Editing an antibody Fv against a Pseudomonas Arc-like DNA binding domain-containing protein

Target sequence: MKRTDPQFKLRIPENLKAKVDDSAKANHRSVNAEIVARLEASFDEGVTLEKLVPVKKAQELSLIARRRIPDIVRQRIIKAINKAIAMGHSAASAEFYDLDLEGGLSGEEASDLLHGIDEELLNAGYEVEWDGPAAVTIFLWPPERA

Starting Fv, with each chain numbered sequentially (H: marks heavy-chain residues, L: light-chain residues, and target residues have no prefix): VH: QVQLQESGPGLVKPSETLSLTCTVSGGSSNISFYNWGWIRQPPGKGLEWIGSIYYGGKIYYNPSLKSRVTISVDTSKNQFSLKMNSMTAADTAVYYCARLTELRKRKGGVLTGTRFAYWGQGTLVTVSS VL: QSALTQPPSVSGAPGQRVAISCTGSSANTEARLVVHWYQQLPRTAPKLLIYGNNRRRSGVPDRFSGSQSGTSASLVITGLQPEDEADYFCQSSDNELDVNVFGTGTKVTVL

Predicted complex (target, then binder):
């Protein structure tokens, strides 16, 4: 969002505004950012439609979707860790086979996308094992106990 | 399931260079996303790690062999290779390529849980005049 | 850490228990030995059995187990079967030297 972007005024029903306010809080972003994201997503539905998009538009849509991959991966990992905690398990597992990162990205591209969450896990003190970009095991305890 | 296949000459003359290639195929096999290594076994003897290449490009060599060993990757062919200079009769062995799995943890970048999860069938290399 | 020592051979009758030790040569510092175990049947490549001292790989029978104490690790086979006759290797990594080391190997004979 740039400060030089165009502006306009919008009137919306009160209960719709409440839904947007709630969603913005849940997504930890401003109301303006929430609305912009939803408008962008509504135009992105064309990627799944019957029409062939021009290559330049396909590139743009692909990069927008790619930016969401780190958050998807992070949320699955957090959920897996929380589940392991709740169940008293010593390790958590998260899988990403449905994202098909090996089929759709280069090794460098996948590494760049996953580097942040890998470092975040290591900095938080976890020991981890990746199966490429397809899965990760997160140990709450060392694998061996004496 | 990942499959590994060693290829190269079965006979090498003393003082020459051995060149082996490991071709990787099957599921979870894109060479850029995994860790790979070379291990050898002289006939009737134990296993000796030669070297490994890790996701991100870091390479480790057995110190006793480091001066004459090079490991490289060809991502376009989904292959990794071993070159070993100055071969002698003592280098006669079955050579294996393998896929490694590692336990990552924050401790100076050294990985403590490295294991060789998938192996090729091995190729015998004989050093003889 | 430069060496992992194993007994050259062990033997047992079918149904018996055998144990294979894997001993590191260095007792320096507080580093815990992390050992992986491989089975090598005649004329075949090694196969990973146990990793991280005590975790069985998928498909490995529960009669195989691993443990670790100090600078030593052990592979135990209970209910010994004729098909368990093979060479067994331990393997570990040395954090400070950036190397991987295989043990000297143990031949298991089923009598």
């Amino acid at each position: 969002m740039k400060r030089t972007d165009p502006q306009f005024k919008l009137r919306i029903p009160e209960n719709l505004k409440a839904k947007v306010d709630d969603s913005a809080k849940a997504n930890h972003r401003s109301v303006n950012a929430e609305i912009v994201a939803r408008l962008e997503a509504s135009f992105d539905e064309g990627v799944t439609l019957e029409k062939l998009v021009p290559v330049k538009k396909a590139q743009e849509l692909s990069l927008i979707a790619r930016r969401r991959i780190p958050d998807i991966v992070r949320q699955r990992i957090i959920k897996a860790i929380n589940k392991a905690i709740a169940m008293g398990h010593s390790a958590a597992s998260a899988e990403f086979y449905d994202l098909d990162l090996e089929g759709g990205l280069s090794g460098e591209e996948a590494s760049d996308l996953l580097h942040g969450i890998d470092e975040e896990l290591l900095n938080a003190g976890y020991e981890v094992e990746w199966d490429g970009p397809a899965a990760v095991t997160i140990f709450l305890w060392p694998p061996e106990r004496a | 399931q990942v499959q590994l296949q060693e290829s190269g000459p079965g006979l090498v003359k003393p003082s020459e260079t051995l060149s082996l290639t490991c071709t990787v195929s099957g599921g979870s096999s894109n060479i850029s996303f995994y860790n790979w290594g070379w291990i050898r076994q002289p006939p009737g003897k134990g296993l000796e790690w030669i070297g490994s290449i890790y996701y991100g490009g870091k390479i480790y060599y057995n110190p006793s062999l480091k001066s004459r060993v090079t490991i490289s990757v060809d991502t376009s062919k989904n292959q990794f290779s071993l070159k070993m200079n100055s071969m002698t009769a003592a280098d006669t062995a079955v050579y294996y390529c393998a896929r490694l799995t590692e336990l990552r943890k924050r401790k100076g970048g050294v990985l403590t849980g490295t294991r060789f999860a998938y192996w090729g069938q091995g190729t015998l290399v004989t050093v003889s005049s | 850490q430069s060496a992992l020592t194993q007994p050259p051979s062990v033997s047992g009758a079918p149904g018996q228990r055998v144990a294979i030790s894997c001993t590191g040569s260095s007792a320096n510092t507080e580093a815990r030995l992390v050992v992986h175990w491989y089975q090598q049947l005649p004329r075949t490549a090694p196969k990973l059995l146990i990793y991280g001292n005590n975790r069985r790989r998928s498909g490995v029978p529960d009669r195989f187990s691993g443990s670790q104490s100090g600078t030593s690790a052990s592979l135990v086979i209970t209910g010994l079967q004729p098909e368990d006759e093979a060479d067994y290797f331990c393997q570990s990594s040395d954090n400070e030297l950036d190397v991987n080391v295989f043990g000297t190997g143990t031949k298991v004979t089923v009598l």

Every structure and effect described here is a computed prediction, not a measurement.

Is any binding benefit predicted from H:Ile31Phe?

Result: None. It is a predicted liability. H:Ile31, in CDR-H1, has no lasting contact with the target, and the variant cannot be placed reliably, so contacts do not explain the loss. The starting Fv remains the working design.

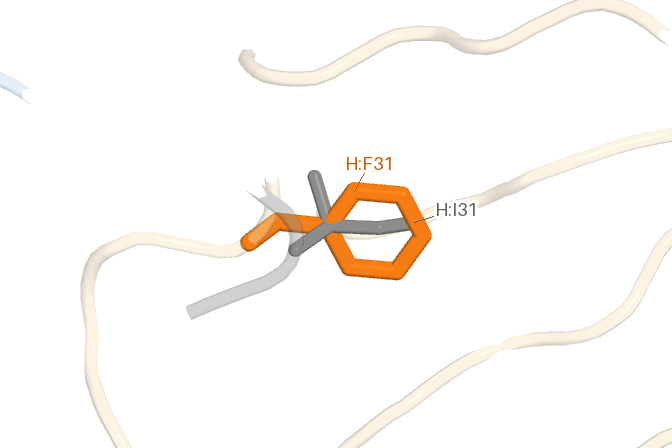
H:Ile31Phe overlaid on the earlier pose, with the old side chain gray and the new one orange; target residues, blue in these close-ups, are too distant to appear. These views use one predicted model apiece and draw its polar contacts as dashes; some don't hold up in repeat predictions, and the text doesn't count them.

Hypothetically, would H:Arg104Val, H:Arg106Lys and H:Arg115Tyr together make binding worse or better?

Result: Worse, by prediction, and the edits are dropped. These CDR-H3 arginines form salt bridges with Asp118, Glu119 and Glu129, respectively. The variant's position on the target is uncertain. Removing positive charge opposite an acidic surface is a plausible cause, though no single edit can be blamed.

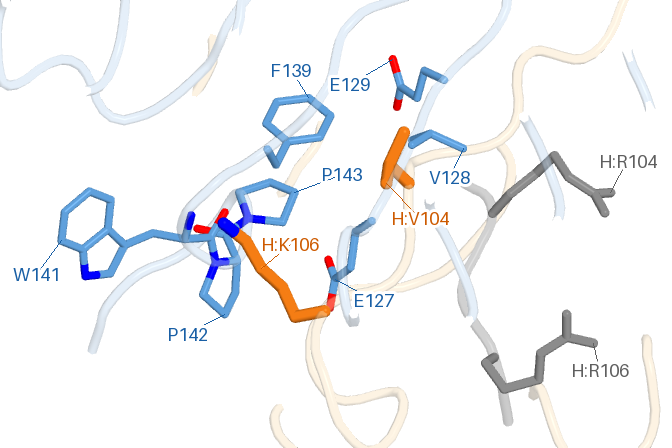
H:Arg104Val and H:Arg106Lys overlaid on the earlier pose, with target Glu127, Val128, Glu129 and Phe139.

Does H:Arg104Glu alone make the binder–target association less stable?

Result: Yes, the modelled association becomes less stable, so the arginine stays. Besides pairing with Asp118, H:Arg104 lies against Leu122 and Val128, and its backbone hydrogen-bonds to that of Val128. No dependable pose emerges for the variant, but glutamate would presumably replace attraction to Asp118 with repulsion.

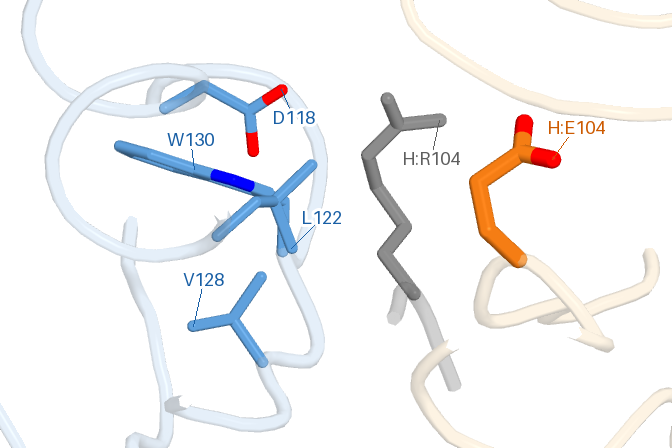
H:Arg104Glu overlaid on the earlier pose, with target Asp118, Leu122, Val128 and Trp130.

How do H:Asn30Phe, H:Arg104Leu and L:Asn53Tyr look for binding?

Result: Poor; predicted binding deteriorates, and none is kept. H:Asn30 only grazes Glu102, L:Asn53 in CDR-L2 has no regular partner, and the variant's placement is unresolved. Leucine could offer Leu122 a hydrophobic surface but cannot pair with Asp118. Every replacement of H:Arg104 so far removes its positive charge, which may be the common problem.

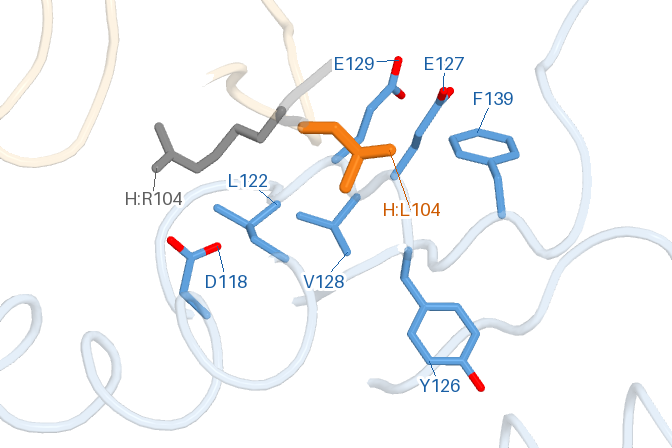
H:Arg104Leu overlaid on the earlier pose, with target Asp118, Leu122 and Val128.

Is the variant with H:Phe33Gln and L:Arg32Gly worse at binding than the working design?

Result: Yes, it is predicted to be worse and is set aside. The H:Phe33 ring in CDR-H1 nestles among Glu102, Ser106, Gly107, Ala110 and Pro133, whereas L:Arg32 in CDR-L1 just brushes Glu144 and Ala146. Losing the ring seems the likelier cause, but the edits come together and the new pose is unreliable.

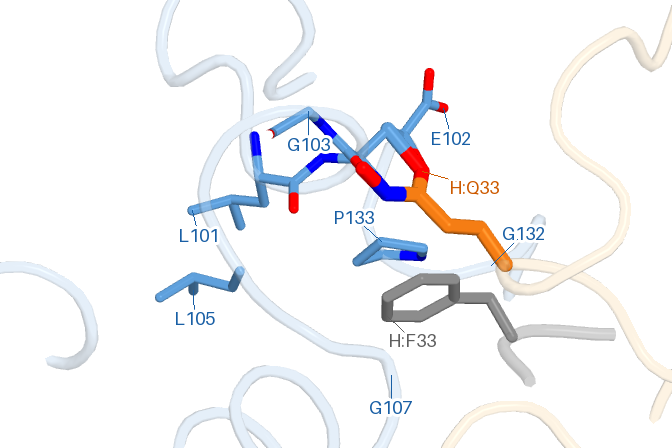
H:Phe33Gln with target Glu102, Leu105, Gly107 and Pro133.

Does H:Leu103Phe bring any predicted binding benefit?

Result: No benefit, no harm, and the leucine stays. In CDR-H3, H:Leu103 rests against Glu127, Glu129, Phe139 and Pro143, while phenylalanine keeps only Glu127 and Phe139. H:Glu102 gains a backbone hydrogen bond with Trp130, and H:Arg104 loses its packing against Val128. The gains and losses may cancel.

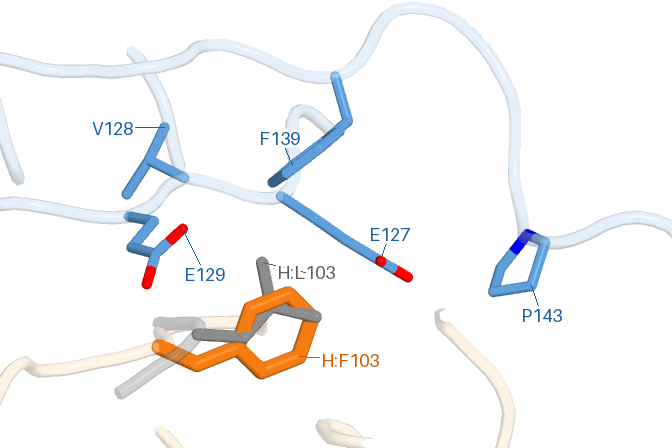
H:Leu103Phe with target Glu127, Glu129, Phe139 and Pro143.

Would H:Thr101Asn with H:Lys107Gly make this binder worse or better at binding?

Result: Better, in the prediction, and this becomes the working design. H:Thr101 hardly reaches Glu129, but the longer asparagine hydrogen-bonds to it. H:107, also in CDR-H3, has no persistent contact before or after. Nearby, H:Arg106 leaves Leu122 and shifts its hydrogen bond to the backbone of Asn123. The Glu129 bond may help, but so might a loop reshaped by glycine.

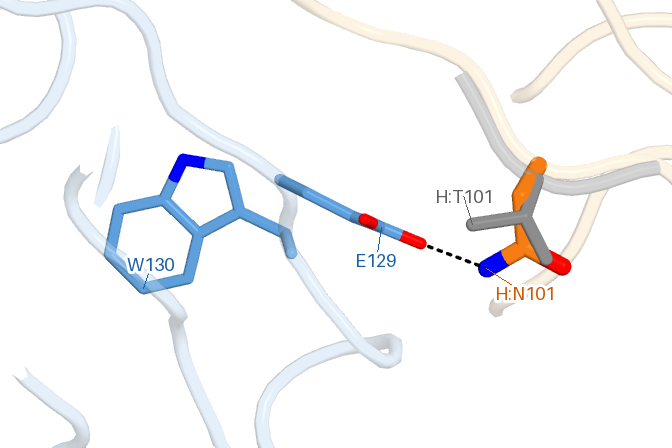
H:Thr101Asn with target Glu129 and Trp130.

Does H:Glu102Val make the association less stable?

Result: No, it is predicted to become more stable, and the edit joins the working design. Both side chains merely skim Val128 and Glu129. Elsewhere, H:Asn30 loses its contacts with target Glu102, and H:Leu103 its contact with Glu127, so new contacts do not explain the gain. Removing a negative charge near Glu129 may ease repulsion.

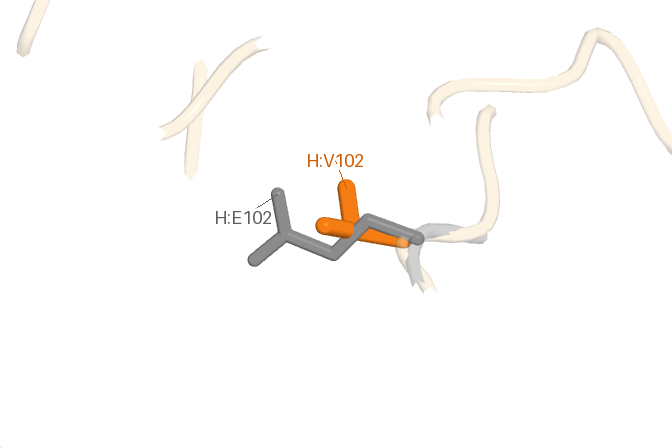
H:Glu102Val, with no target residue near enough to be drawn.

How does H:Phe33Gln look for binding when paired with H:Arg106Thr?

Result: Poor; modelled binding deteriorates, and both edits are discarded. Glutamine hydrogen-bonds to the Leu105 backbone but gives up the ring's contacts with Ser106 and Ala110. Threonine bonds to the backbone of Leu122 in place of Asn123. Hydrogen bonds from H:Tyr55 in CDR-H2 to Ser111 and from H:Asn101 to Glu129 disappear. The small residues around H:33 may suit a flat ring better than an amide, though glutamine is never tested alone.

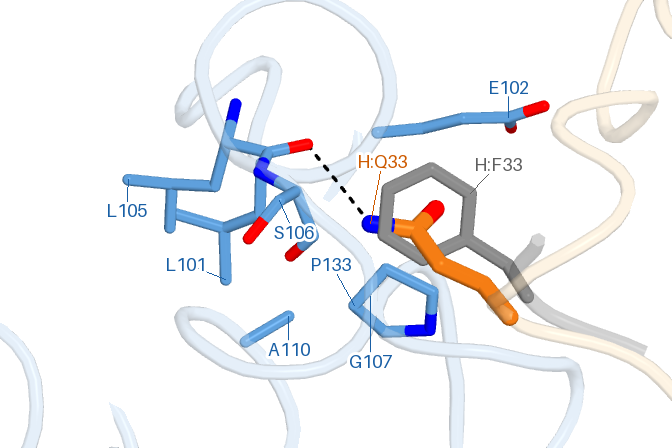
H:Phe33Gln with target Leu105, Ser106, Gly107, Ala110 and Pro133.

Is the H:Lys105Arg variant worse at binding than the working design?

Result: No, it is predicted to be equivalent, and lysine is retained. This CDR-H3 lysine lies along Glu127 and forms a salt bridge with Glu144. Arginine keeps the Glu127 contact and moves the salt bridge there, apparently an even trade.

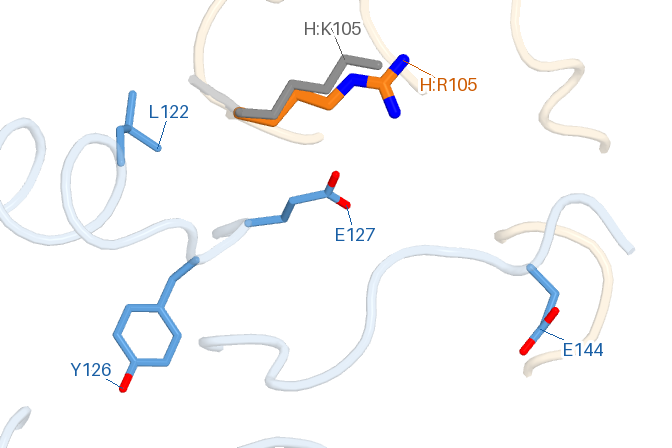
H:Lys105Arg with target Glu127 and Glu144.

Is there any binding benefit from H:Arg99Met, H:Asn101Thr and H:Leu103Phe together?

Result: None. They are a large predicted liability and are not adopted. H:Arg99 in CDR-H3 now only skirts Asp131, and methionine has no stable contact. Threonine forfeits the hydrogen bond to Glu129, and H:Lys105 loses its salt bridge with Glu144. Phenylalanine adds packing along Glu127, Val128 and Glu129. Since H:Leu103Phe alone was neutral in an earlier step, the lost charge and polar bonds are the likelier causes.

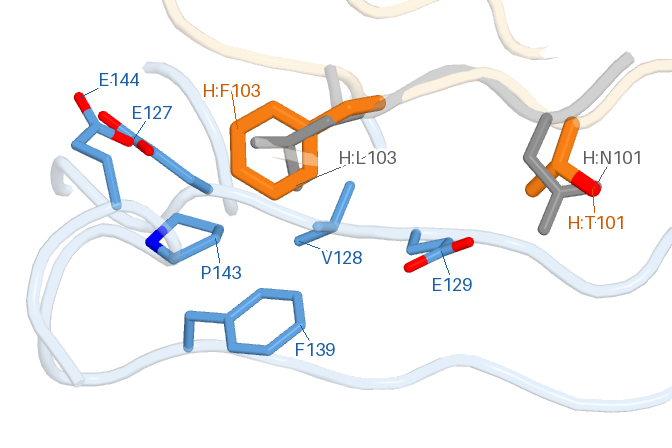
H:Leu103Phe and H:Asn101Thr with target Glu127, Val128, Glu129 and Phe139.

Hypothetically, would H:Asn30Ser, L:Gly52Tyr and L:Arg55Lys make binding worse or better?

Result: Far better, as computed, and all three enter the working design. In CDR-L2, L:Gly52 scarcely meets Pro143 and Glu144; tyrosine lies against both and hydrogen-bonds to Glu129. L:Lys55 stays against Pro143 and bonds to its backbone, giving up the arginine's contacts with Phe139 and Trp141. Where H:Asn30 only grazed Glu102, H:Ser30 and neighboring H:Ser29 bond to it through their backbones.

The H:Asn101 bond to Glu129 and the H:Lys105 salt bridge are lost. Filling the space beside Pro143 plausibly helps, but no edit is tested separately.

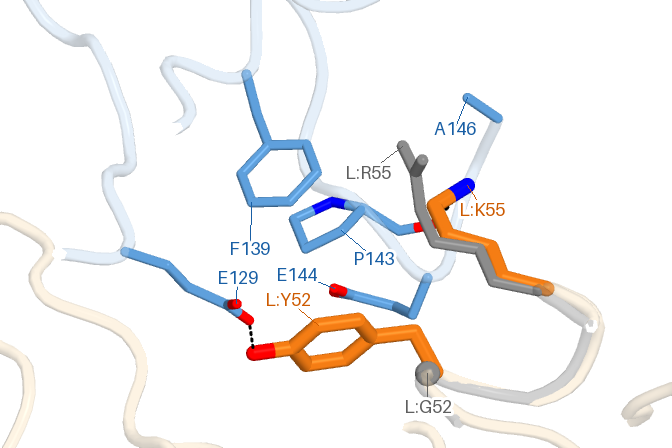
L:Arg55Lys and L:Gly52Tyr, with the old binder overlaid on the new pose, beside target Glu129, Phe139, Pro143 and Glu144.

Does H:Ser28Arg make the association less stable?

Result: No, predicted stability is about the same, so serine stays. This CDR-H1 serine makes only glancing contact with Tyr97, Glu102 and Asp131. Arginine adds a hydrogen bond and packing with Tyr97 and a salt bridge with Asp131. The cost of ordering a long side chain may offset these gains.

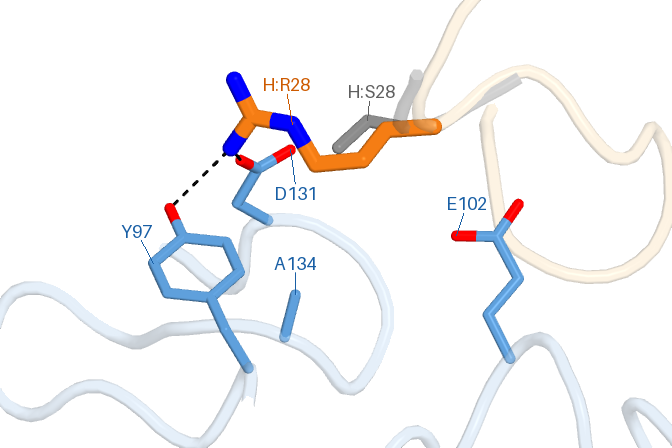
H:Ser28Arg with target Tyr97, Glu102 and Asp131.

How do H:Ser28Gly, L:Val34Leu and L:Tyr52Phe look for binding?

Result: Unremarkable, with predicted binding unchanged; the working design stands. H:28 remains marginal, and leucine meets Glu144 as valine does. Phenylalanine loses the hydrogen bond to Glu129 but keeps the ring's packing and adds Phe139. L:Arg32 gains salt bridges with Glu127 and Glu144, while H:Tyr34, H:Tyr55 and H:Leu103 shed contacts. The ring at L:52 may matter more than its hydroxyl, though the new salt bridges could mask a loss.

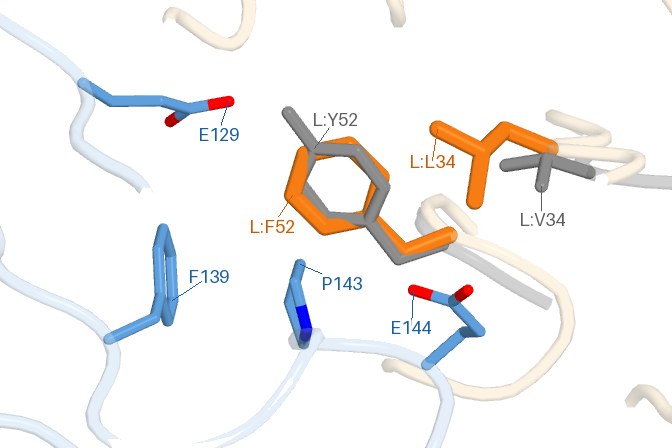
L:Tyr52Phe and L:Val34Leu with target Glu129, Phe139, Pro143 and Glu144.

Is the H:Tyr34His variant worse at binding than the working design?

Result: No, it is equivalent in the prediction and is not carried forward. In CDR-H1, H:Tyr34 hydrogen-bonds to Glu102 and lies against Glu102, Asp131 and Gly132. The smaller histidine packs only against Asp131 but keeps the bond, and H:Ser28 gains its own bond to Glu102. Preserving that polar contact may be enough.

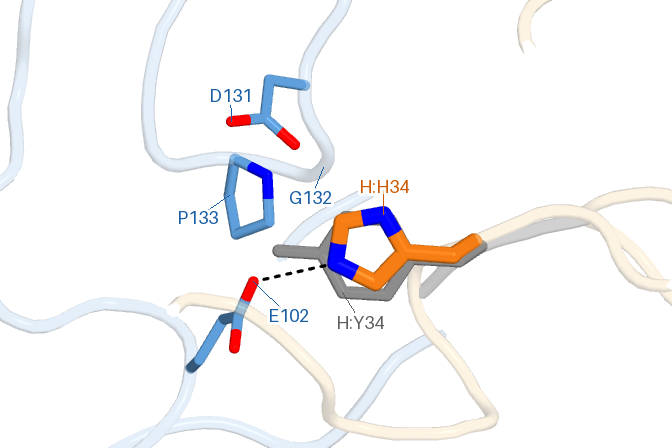
H:Tyr34His with target Glu102, Asp131 and Gly132.

Is any binding benefit expected from L:Val34Thr?

Result: No benefit, no harm is predicted, and valine stays. The similarly shaped threonine sits against Glu144 in the same way, with no new bond from its hydroxyl. H:Tyr55 loses a hydrogen bond to the Gly107 backbone without evident cost.

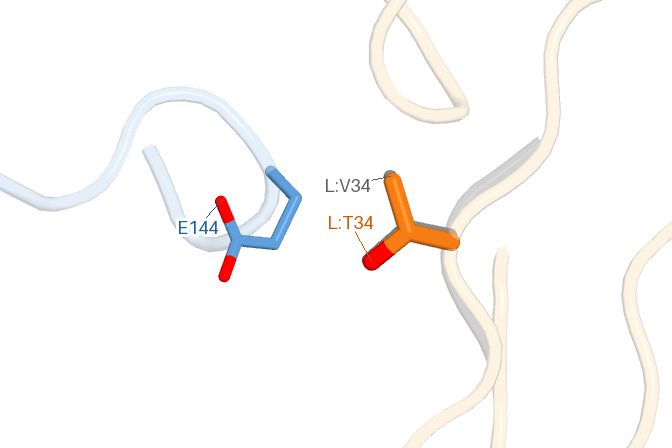
L:Val34Thr with target Glu144.

The best design overall carries H:Asn30Ser, H:Thr101Asn, H:Glu102Val, H:Lys107Gly, L:Gly52Tyr and L:Arg55Lys. It is predicted to bind far better than the starting Fv, and its interface is modelled with confidence.

Final sequence: VH: QVQLQESGPGLVKPSETLSLTCTVSGGSSSISFYNWGWIRQPPGKGLEWIGSIYYGGKIYYNPSLKSRVTISVDTSKNQFSLKMNSMTAADTAVYYCARLNVLRKRGGGVLTGTRFAYWGQGTLVTVSS VL: QSALTQPPSVSGAPGQRVAISCTGSSANTEARLVVHWYQQLPRTAPKLLIYYNNKRRSGVPDRFSGSQSGTSASLVITGLQPEDEADYFCQSSDNELDVNVFGTGTKVTVL

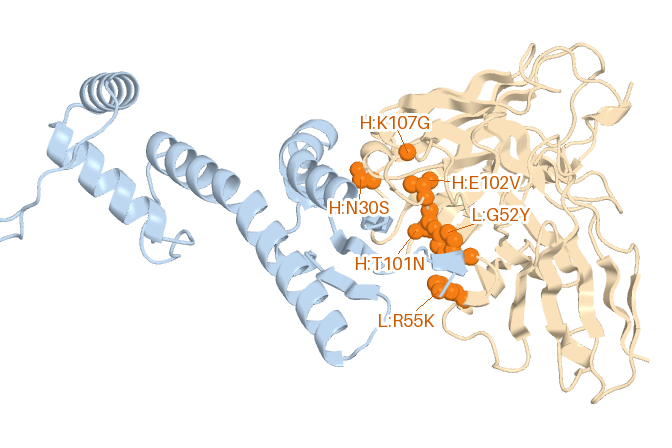
The whole final complex, with the target pale blue, the binder pale orange and side chains that differ from the start as orange spheres.

What does this target want from a binder? The predictions favor a positively charged CDR-H3 facing its acidic surface: H:Arg104 at Asp118, H:Arg99 at Asp131, H:Arg115 at Glu129, and lysine or arginine at H:105 beside Glu127. They also favor a hydrophobic residue at H:103 against Phe139 and, on evidence from combined edits, aromatic rings at H:33 by Gly107 and Pro133 and at L:52 by Pro143. Target Glu102 takes hydrogen bonds from the CDR-H1 backbone and from tyrosine or histidine at H:34. The Pro143 backbone takes one from L:Lys55, while H:28 and L:34 tolerate variation.

The predictions disfavor glutamate at H:102 or H:104, phenylalanine at H:31, and combinations that strip out the CDR-H3 arginines or the H:33 ring. Extra contacts alone do not reliably improve predicted binding.